# Substitutions in a minibinder against a Zixibacteria acylphosphatase

Our target was an acylphosphatase from an unclassified member of the candidate division Zixibacteria, with this sequence: MSIVGAVINVRGVVQGVGYRFWCLRRASALPIGGYVANLYDGSVEVAVEGDRGVVESFIKELKVGPSYASVTDVRVNWYDRLKGYKDFRIENKD

We started from this 91-residue minibinder: EEIKKVPLGDGKYLLIFEDENGKLKHVVFEKDGKYFHFSFKKFELKELTEDDVRELYSYIPGYSGLEEKVAKYKKDLKDPKFLEKVKKALQ

Co-folded model of the target and the binder:
């Protein structure tokens, strides 16, 4: 089993459209940890740790998002030094 | 459009999310005009901000099955340790 981490920046019409709660729902049904947060520049940041296949599948879902969102760009930054997230949660960042 | 809430105890639930095994993981609820997210995995409560609440209400119209999940998890939602966390957060 290969545990990986990624920080994903999601751009488009993605704030105020239920994206963070949609992420919470999708992530809760997967064995992953991390967070989702709105960034000041209008994008959404998602951090995720879990099995590579599960994380890759979750990132594919992030590219779609909920029906009211319009995702136009998704940037993935993989990392090796795992933070050890035990749950997935909504965060607030400035 | 009316936002569905389900009373249980003194609070009203809005969302219940399950884990990958179909067990209780997250609840979002309102009590005394305040909104909270609770993680049953971490056993941690967080008060939602005004921005969080606006986004919550944008999400809720697409959410279904709340009444069934409240019934399914009634024992967990009435757990004295959970209720004490909520009570302390309202002080």
């Amino acid at each position: 089993m290969s545990i990986v981490g990624a920080v994903i920046n999601v751009r488009g019409v993605v704030q105020g459209v239920g994206y963070r709660f949609w992420c919470l729902r999708r992530a809760s049904a997967l064995p992953i940890g991390g967070y989702v947060a709105n960034l000041y520049d209008g994008s959404v940041e998602v951090a995720v740790e879990g099995d590579r296949g599960v994380v890759e599948s979750f990132i594919k879902e992030l590219k779609v998002g909920p029906s009211y969102a319009s995702v136009t760009d998704v940037r993935v930054n993989w990392y090796d030094r795992l933070k050890g997230y035990k749950d997935f949660r909504i965060e607030n960042k400035d | 459009e009316e936002i569905k809430k389900v009373p249980l105890g003194d609070g009203k639930y809005l969302l219940i999310f399950e884990d990958e095994n179909g067990k209780l993981k997250h609840v979002v609820f309102e009590k005394d005009g305040k909104y909270f997210h609770f993680s049953f995995k971490k056993f941690e409560l967080k008060e939602l901000t005004e921005d969080d609440v606006r986004e919550l209400y944008s999400y809720i119209p697409g959410y279904s099955g709340l009444e069934e999940k409240v019934a399914k998890y009634k024992k967990d939602l009435k757990d004295p340790k959970f209720l004490e966390k909520v009570k302390k957060a309202l002080q």

Let me walk you around the site. The target offered a loop at Gly16 to Gly18, a helix running from Tyr19 to Ala29, and a stretch near its C-terminus, from Lys86 to Asn92. The binder's first helix lay against that loop and the beginning of the target helix. Its strands and loops met the rest of that helix and the C-terminal stretch.

Every structure and outcome I describe came from computational prediction, judged at the interface, and none was measured. Each design was one substitution in the baseline, meaning the best binder up to that point.

## Lys25→Ile

We began on the binder's third strand, where Lys25 rested against the target's Ser28 and hydrogen-bonded to its backbone. With isoleucine there, predicted engagement of the target waned sharply.

The variant could not be placed on the target with confidence, so I have no new contacts to show you. Isoleucine is short and branched, and its side chain cannot donate a hydrogen bond, so the position probably needed a long, polar one. We kept the lysine.

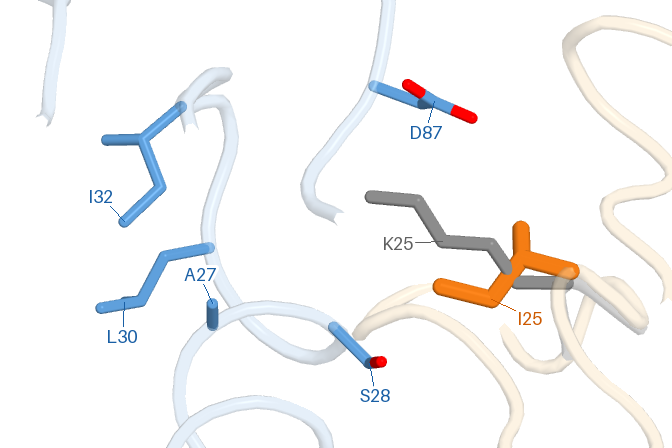
Lys25→Ile near target Ala27, Ser28, Leu30, Ile32 and Asp87, with the old side chain gray, the new one orange and the target's residues blue, as in all the close-ups. In every panel, a dashed line is a polar contact in that particular model; only those that persist from model to model count as bonds in the text.

## Asp51→Ser

In the binder's first helix, Asp51 only grazed the target's Arg20. Exchanging it for serine brought a gain in predicted affinity.

Ser51 made the same glancing contact, so the contacts did not explain the gain. Removing a negative charge beside the binder's Asp52 and Glu55 may have eased local repulsion, but that is a guess. Ser51 went into the baseline.

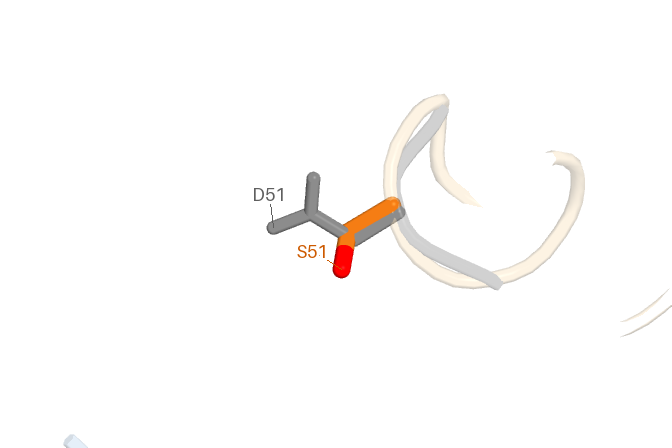
Asp51→Ser on the binder, with no target residue near enough to draw.

## Asp52→Ile

Next door, the binder's Asp52 formed a salt bridge with target Arg20 and a hydrogen bond with Asn92. Asp52→Ile yielded a binder predicted to grip the target far less firmly than the baseline.

Ile52 found no lasting partner. Other hydrogen bonds went too: binder Glu18 to target Ser28, Lys46 to Ile90, and Glu55 to Gly18. I would infer that the carboxylate, by tying together separate parts of the target, helped hold the whole binder in register. Aspartate stayed.

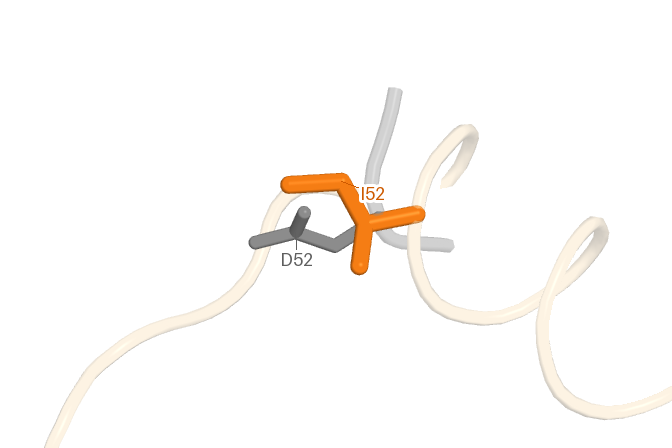
Asp52→Ile, with the old binder laid onto the new pose and no target residue in drawing range.

## Glu20→Gln

The binder's Glu20 sat in a loop, leaning on target Ala29 and Pro31. For glutamine, the affinity prediction was a steep decline from the baseline.

Gln20 held no steady contact, and the binder's Lys25 lost its hydrogen bond to the Ser28 backbone. Glutamine has nearly the shape of glutamate, which points to the charge, although Glu20 had no salt bridge with the target. Perhaps it helped position the loop. We kept Glu20.

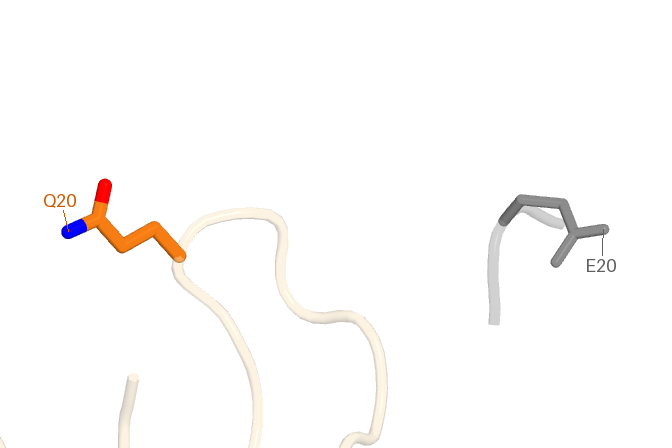
Glu20→Gln, with the old binder superimposed on the new pose and no target residue close enough to appear.

## Glu18→Leu

On the second strand, the binder's Glu18 used its backbone to hydrogen-bond to target Ser28. Against the baseline, leucine was predicted to leave us a much poorer binder.

No reliable binding geometry emerged. Notice that leucine has the same backbone groups, so the original contact alone could not account for this. The glutamate side chain may have supported the local structure that presented them. The substitution was dropped.

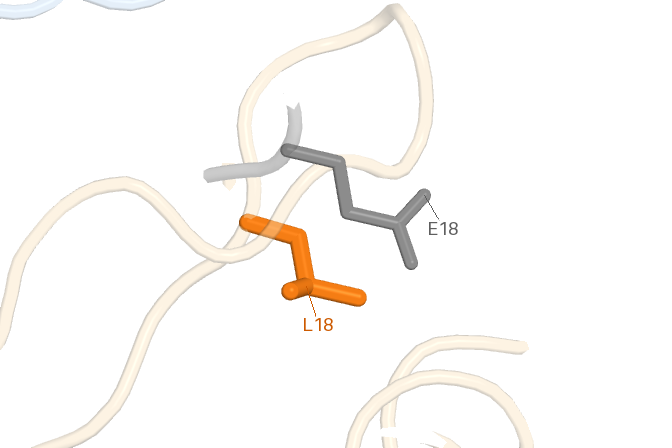
Glu18→Leu, with the variant laid onto the earlier design's pose and no target residue within drawing distance.

## Lys25→Arg

We returned to the binder's Lys25, still lying against target Ser28 and bonded to its backbone. With arginine, modelled engagement of the target intensified.

Arg25 kept the Ser28 contacts, added hydrogen bonds to the backbones of Leu30 and Ile32, and formed a salt bridge with Asp87. Elsewhere, binder Tyr59 settled against target Gly18. The end of a helix exposes backbone carbonyls, and arginine's broad, positive guanidinium group can donate to several acceptors at once. That likely explains the order we saw, with arginine above lysine and isoleucine far below. Arg25 joined Ser51 in the baseline.

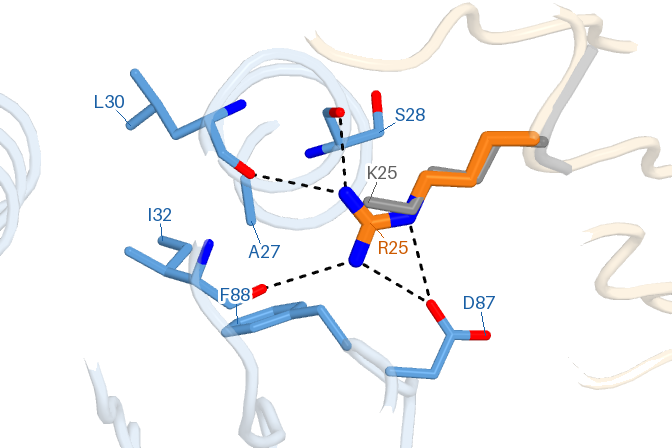
Lys25→Arg among target Ala27, Ser28, Leu30, Ile32, Asp87 and Phe88.

## Glu55→Asp

Glu55, in the first helix, was a busy binder residue. It nestled against target Gly16, Gly18, Arg20 and Phe21, hydrogen-bonded to the backbone from Gly18 to Arg20, and made a salt bridge with Arg20. Shortening it to aspartate gave a loss in predicted affinity.

Asp55 kept the salt bridge and backbone bonds, even adding one to Val17, but no longer packed against Gly16 or Arg20. Binder Lys41 gained contact with target Lys86, and Glu44 paired with Arg89. Meanwhile, binder Arg25 lost Leu30 and Ile32, and Tyr59 lost Gly18. My reading is that the shorter carboxylate reached its site only by shifting the binder, at a net cost. Glutamate remained.

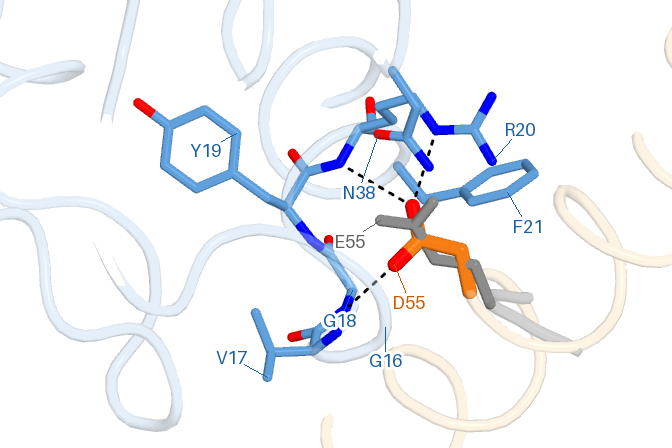
Glu55→Asp beside target Gly16 through Phe21 and Asn38.

## Lys42→Ser

The binder's Lys42 lay in a loop against target Lys86 and Asp87. Lys42→Ser produced a binder expected to hold the target more firmly than the baseline.

Ser42 stayed against Asp87 and now hydrogen-bonded to it. Binder Glu20 regained Ala29, although Leu15 lost contact with target Phe21 and Arg25 gave up its bonds to Leu30 and Ile32. The new hydrogen bond may have helped, but so may replacing a long, positive side chain next to the target's own Lys86. We carried Ser42 forward with Arg25 and Ser51.

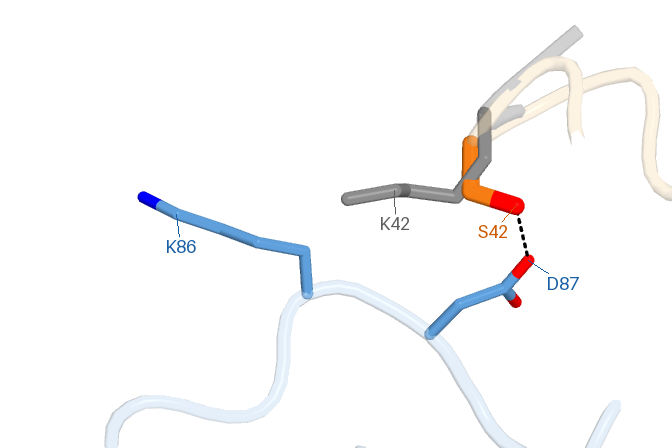
Lys42→Ser next to target Lys86 and Asp87.

## Leu66→Arg

Leu66 belonged to the binder's second helix and had no persistent contact with the target. With arginine in its place, predicted affinity fell far below the baseline.

Arg66 made no steady contact either, yet the interface shifted. Binder Glu2 gained a backbone hydrogen bond with the target's Arg25, and Lys41 met Lys86, while Glu20 left Ala29 and His26 left Ser28. Leucine may have been packing within the binder, where a charge would disturb the fold. We retained it.

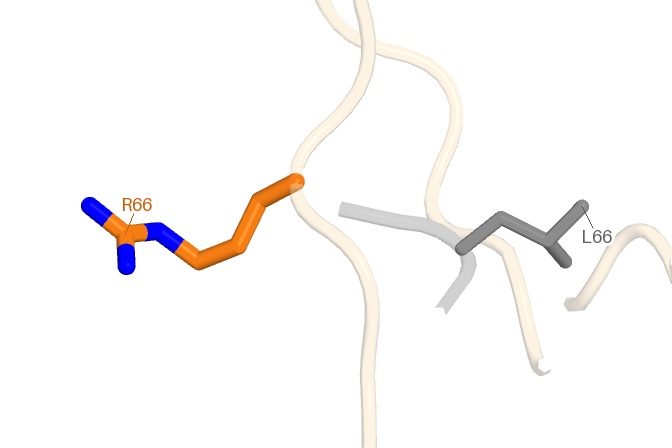
Leu66→Arg, with the old binder overlaid on the new pose and no target residue near enough to show.

## Gly62→Glu

At the end of the binder's first helix, Gly62 had no regular partner on the target. Glutamate there was predicted to leave binding about unchanged.

Glu62 did reach the target, touching Pro66 and Ser67 and hydrogen-bonding to the Ser67 backbone. Presumably the cost of ordering a flexible side chain and stripping away its water offset those contacts. The baseline kept glycine.

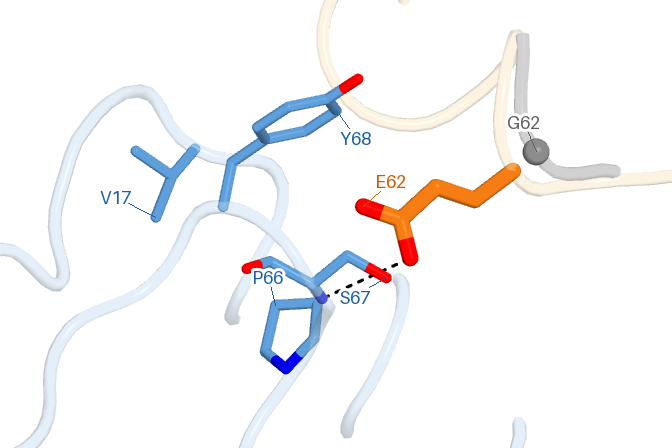
Gly62→Glu with target Val17, Pro66, Ser67 and Tyr68.

## Tyr59→His

In the same binder helix, Tyr59 laid its ring against target Gly18, Phe21 and Trp22. With histidine, computed engagement of the target dropped steeply.

His59 merely brushed Gly18 and lost Phe21 and Trp22. Its smaller, more polar ring probably could not cover this aromatic patch as tyrosine did. Tyr59 stayed.

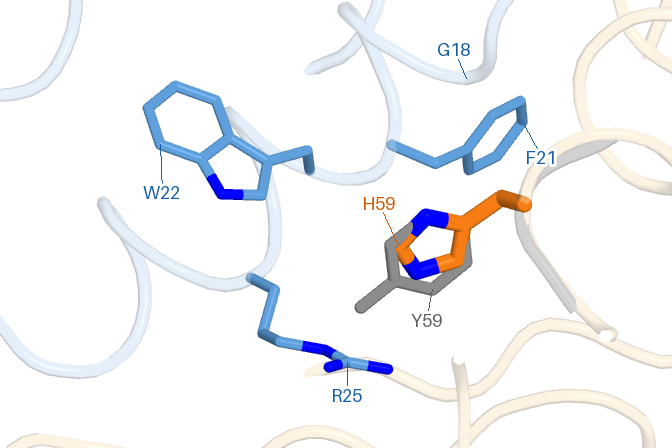
Tyr59→His facing target Gly18, Phe21, Trp22 and Arg25.

## Ser42→Asn

Back in the binder's loop, Ser42 was touching and hydrogen-bonding to target Asp87. Asparagine came out at about parity in predicted affinity.

Asn42 traded Asp87 for packing against Lys86, while binder Arg25 recovered its bonds to the Leu30 and Ile32 backbones. So serine's hydrogen bond appeared replaceable. What serine and asparagine share, and lysine lacks, is a compact, uncharged polar side chain, and that may be what counted. We stayed with serine.

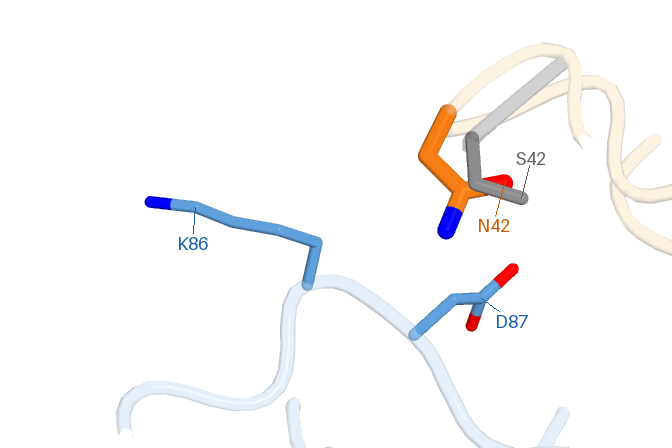
Ser42→Asn alongside target Lys86 and Asp87.

## Asp19→Ala

Asp19, in the loop after the binder's second strand, made only fleeting contact with target Ser28 and Ala29. Asp19→Ala gave a binder with a much weaker predicted grip than the baseline.

Ala19 skimmed the same residues, but binder Arg25 lost its salt bridge with target Asp87. Aspartate often stabilizes turns, so it may have shaped this loop or helped orient the arginine. We kept Asp19.

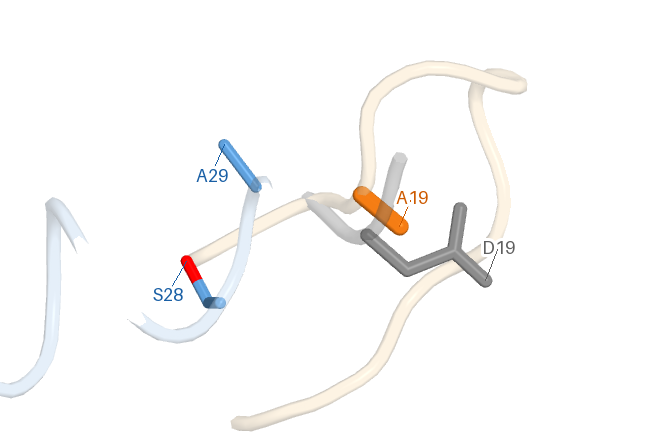
Asp19→Ala near target Ser28 and Ala29.

## Glu44→Ile

On the binder's fifth strand, Glu44 formed a salt bridge with target Arg89. For isoleucine, the affinity prediction showed no real departure from the baseline.

Ile44 had no stable contact with the target, so the salt bridge was gone. Exposed ion pairs compete with water and often contribute little, and isoleucine's liking for strands may have compensated. Glu44 remained.

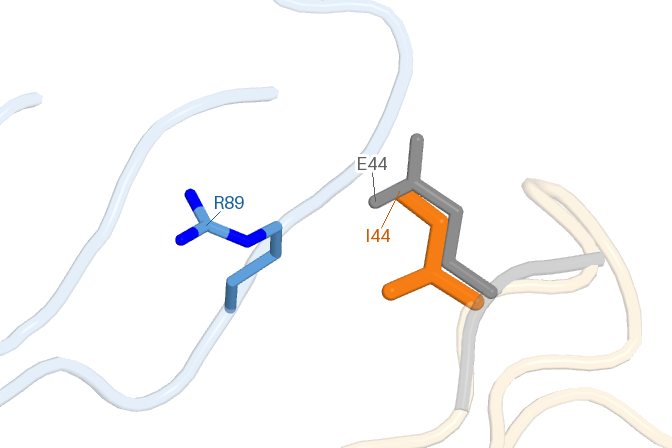
Glu44→Ile opposite target Arg89.

## Glu55→Gln

In this baseline, the binder's Glu55 packed against target Gly18, Arg20 and Phe21, bonded to the backbones of Tyr19 and Arg20, and paired with Arg20's charge. Glutamine was predicted to make it a far poorer binder.

Gln55 retained only the contact with Phe21. The start of a helix exposes backbone NH groups that suit an anion, and here an arginine stood beside them. Aspartate had kept the charge and cost less, whereas glutamine kept the length. Charge therefore seemed to come first, and reach second. We kept glutamate.

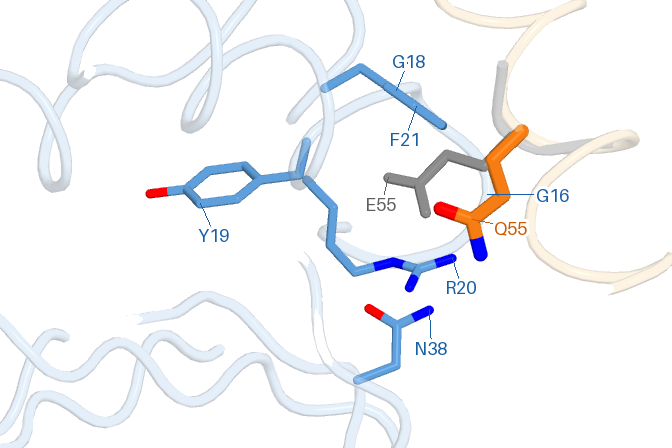
Glu55→Gln among target Gly16, Gly18, Tyr19, Arg20, Phe21 and Asn38.

## Leu48→Glu

The binder's Leu48, in the loop before the first helix, made only marginal contact with target Phe21. With glutamate, predicted engagement waned drastically.

The complex had no dependable arrangement from which to read contacts. Plausibly, leucine helped pack the binder's helix against its sheet, and a charge was unwelcome in those hydrophobic surroundings. Leu48 stayed.

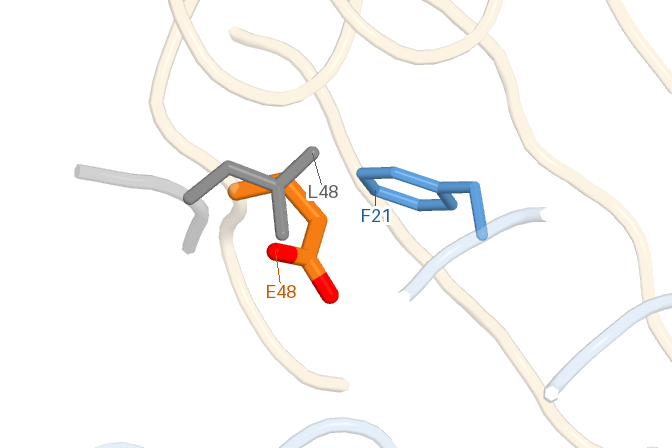
Leu48→Glu near target Phe21.

## The best design and what this target wants

The best design overall carried Lys25→Arg/Lys42→Ser/Asp51→Ser. Its predicted binding was far better than that of the start, and its interface was modelled with confidence.

Here is its sequence: EEIKKVPLGDGKYLLIFEDENGKLRHVVFEKDGKYFHFSFKSFELKELTESDVRELYSYIPGYSGLEEKVAKYKKDLKDPKFLEKVKKALQ

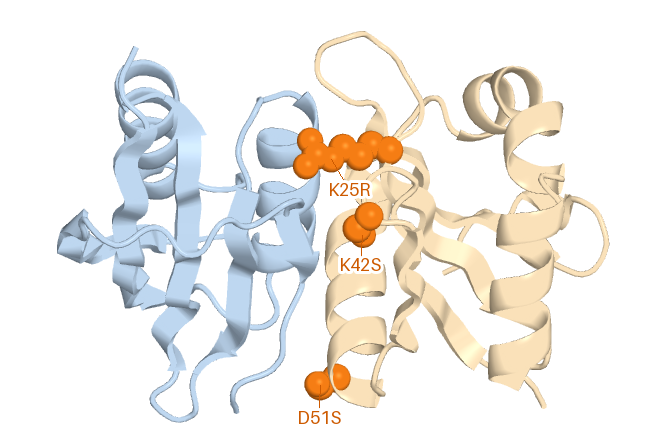
The whole final complex, with the target pale blue, the binder pale orange and the side chains that differ from the start as orange spheres.

So what should you take home? The predictions favored acidic binder residues around the target's Arg20: glutamate at 55, reaching the backbone at the start of the target helix, and aspartate at 52, linking Arg20 to Asn92. Beside them, they favored the large aromatic ring of Tyr59 over target Phe21 and Trp22.

At the other end of that helix, they favored a long, positive hydrogen-bond donor at binder position 25, with arginine spanning target Ser28 and Asp87. Near target Lys86 and Asp87, they preferred a compact, neutral polar residue at binder position 42. Serine also beat aspartate at 51, for reasons the contacts left open.

The predictions argued against isoleucine at binder positions 25 and 52, shortening or neutralizing Glu55, and shrinking Tyr59. They also favored keeping the binder's acidic Glu18, Asp19 and Glu20 and its hydrophobic Leu48 and Leu66, whose modest or absent target contacts understated their apparent importance. By contrast, adding contacts at binder position 62 or removing the salt bridge at 44 made little predicted difference.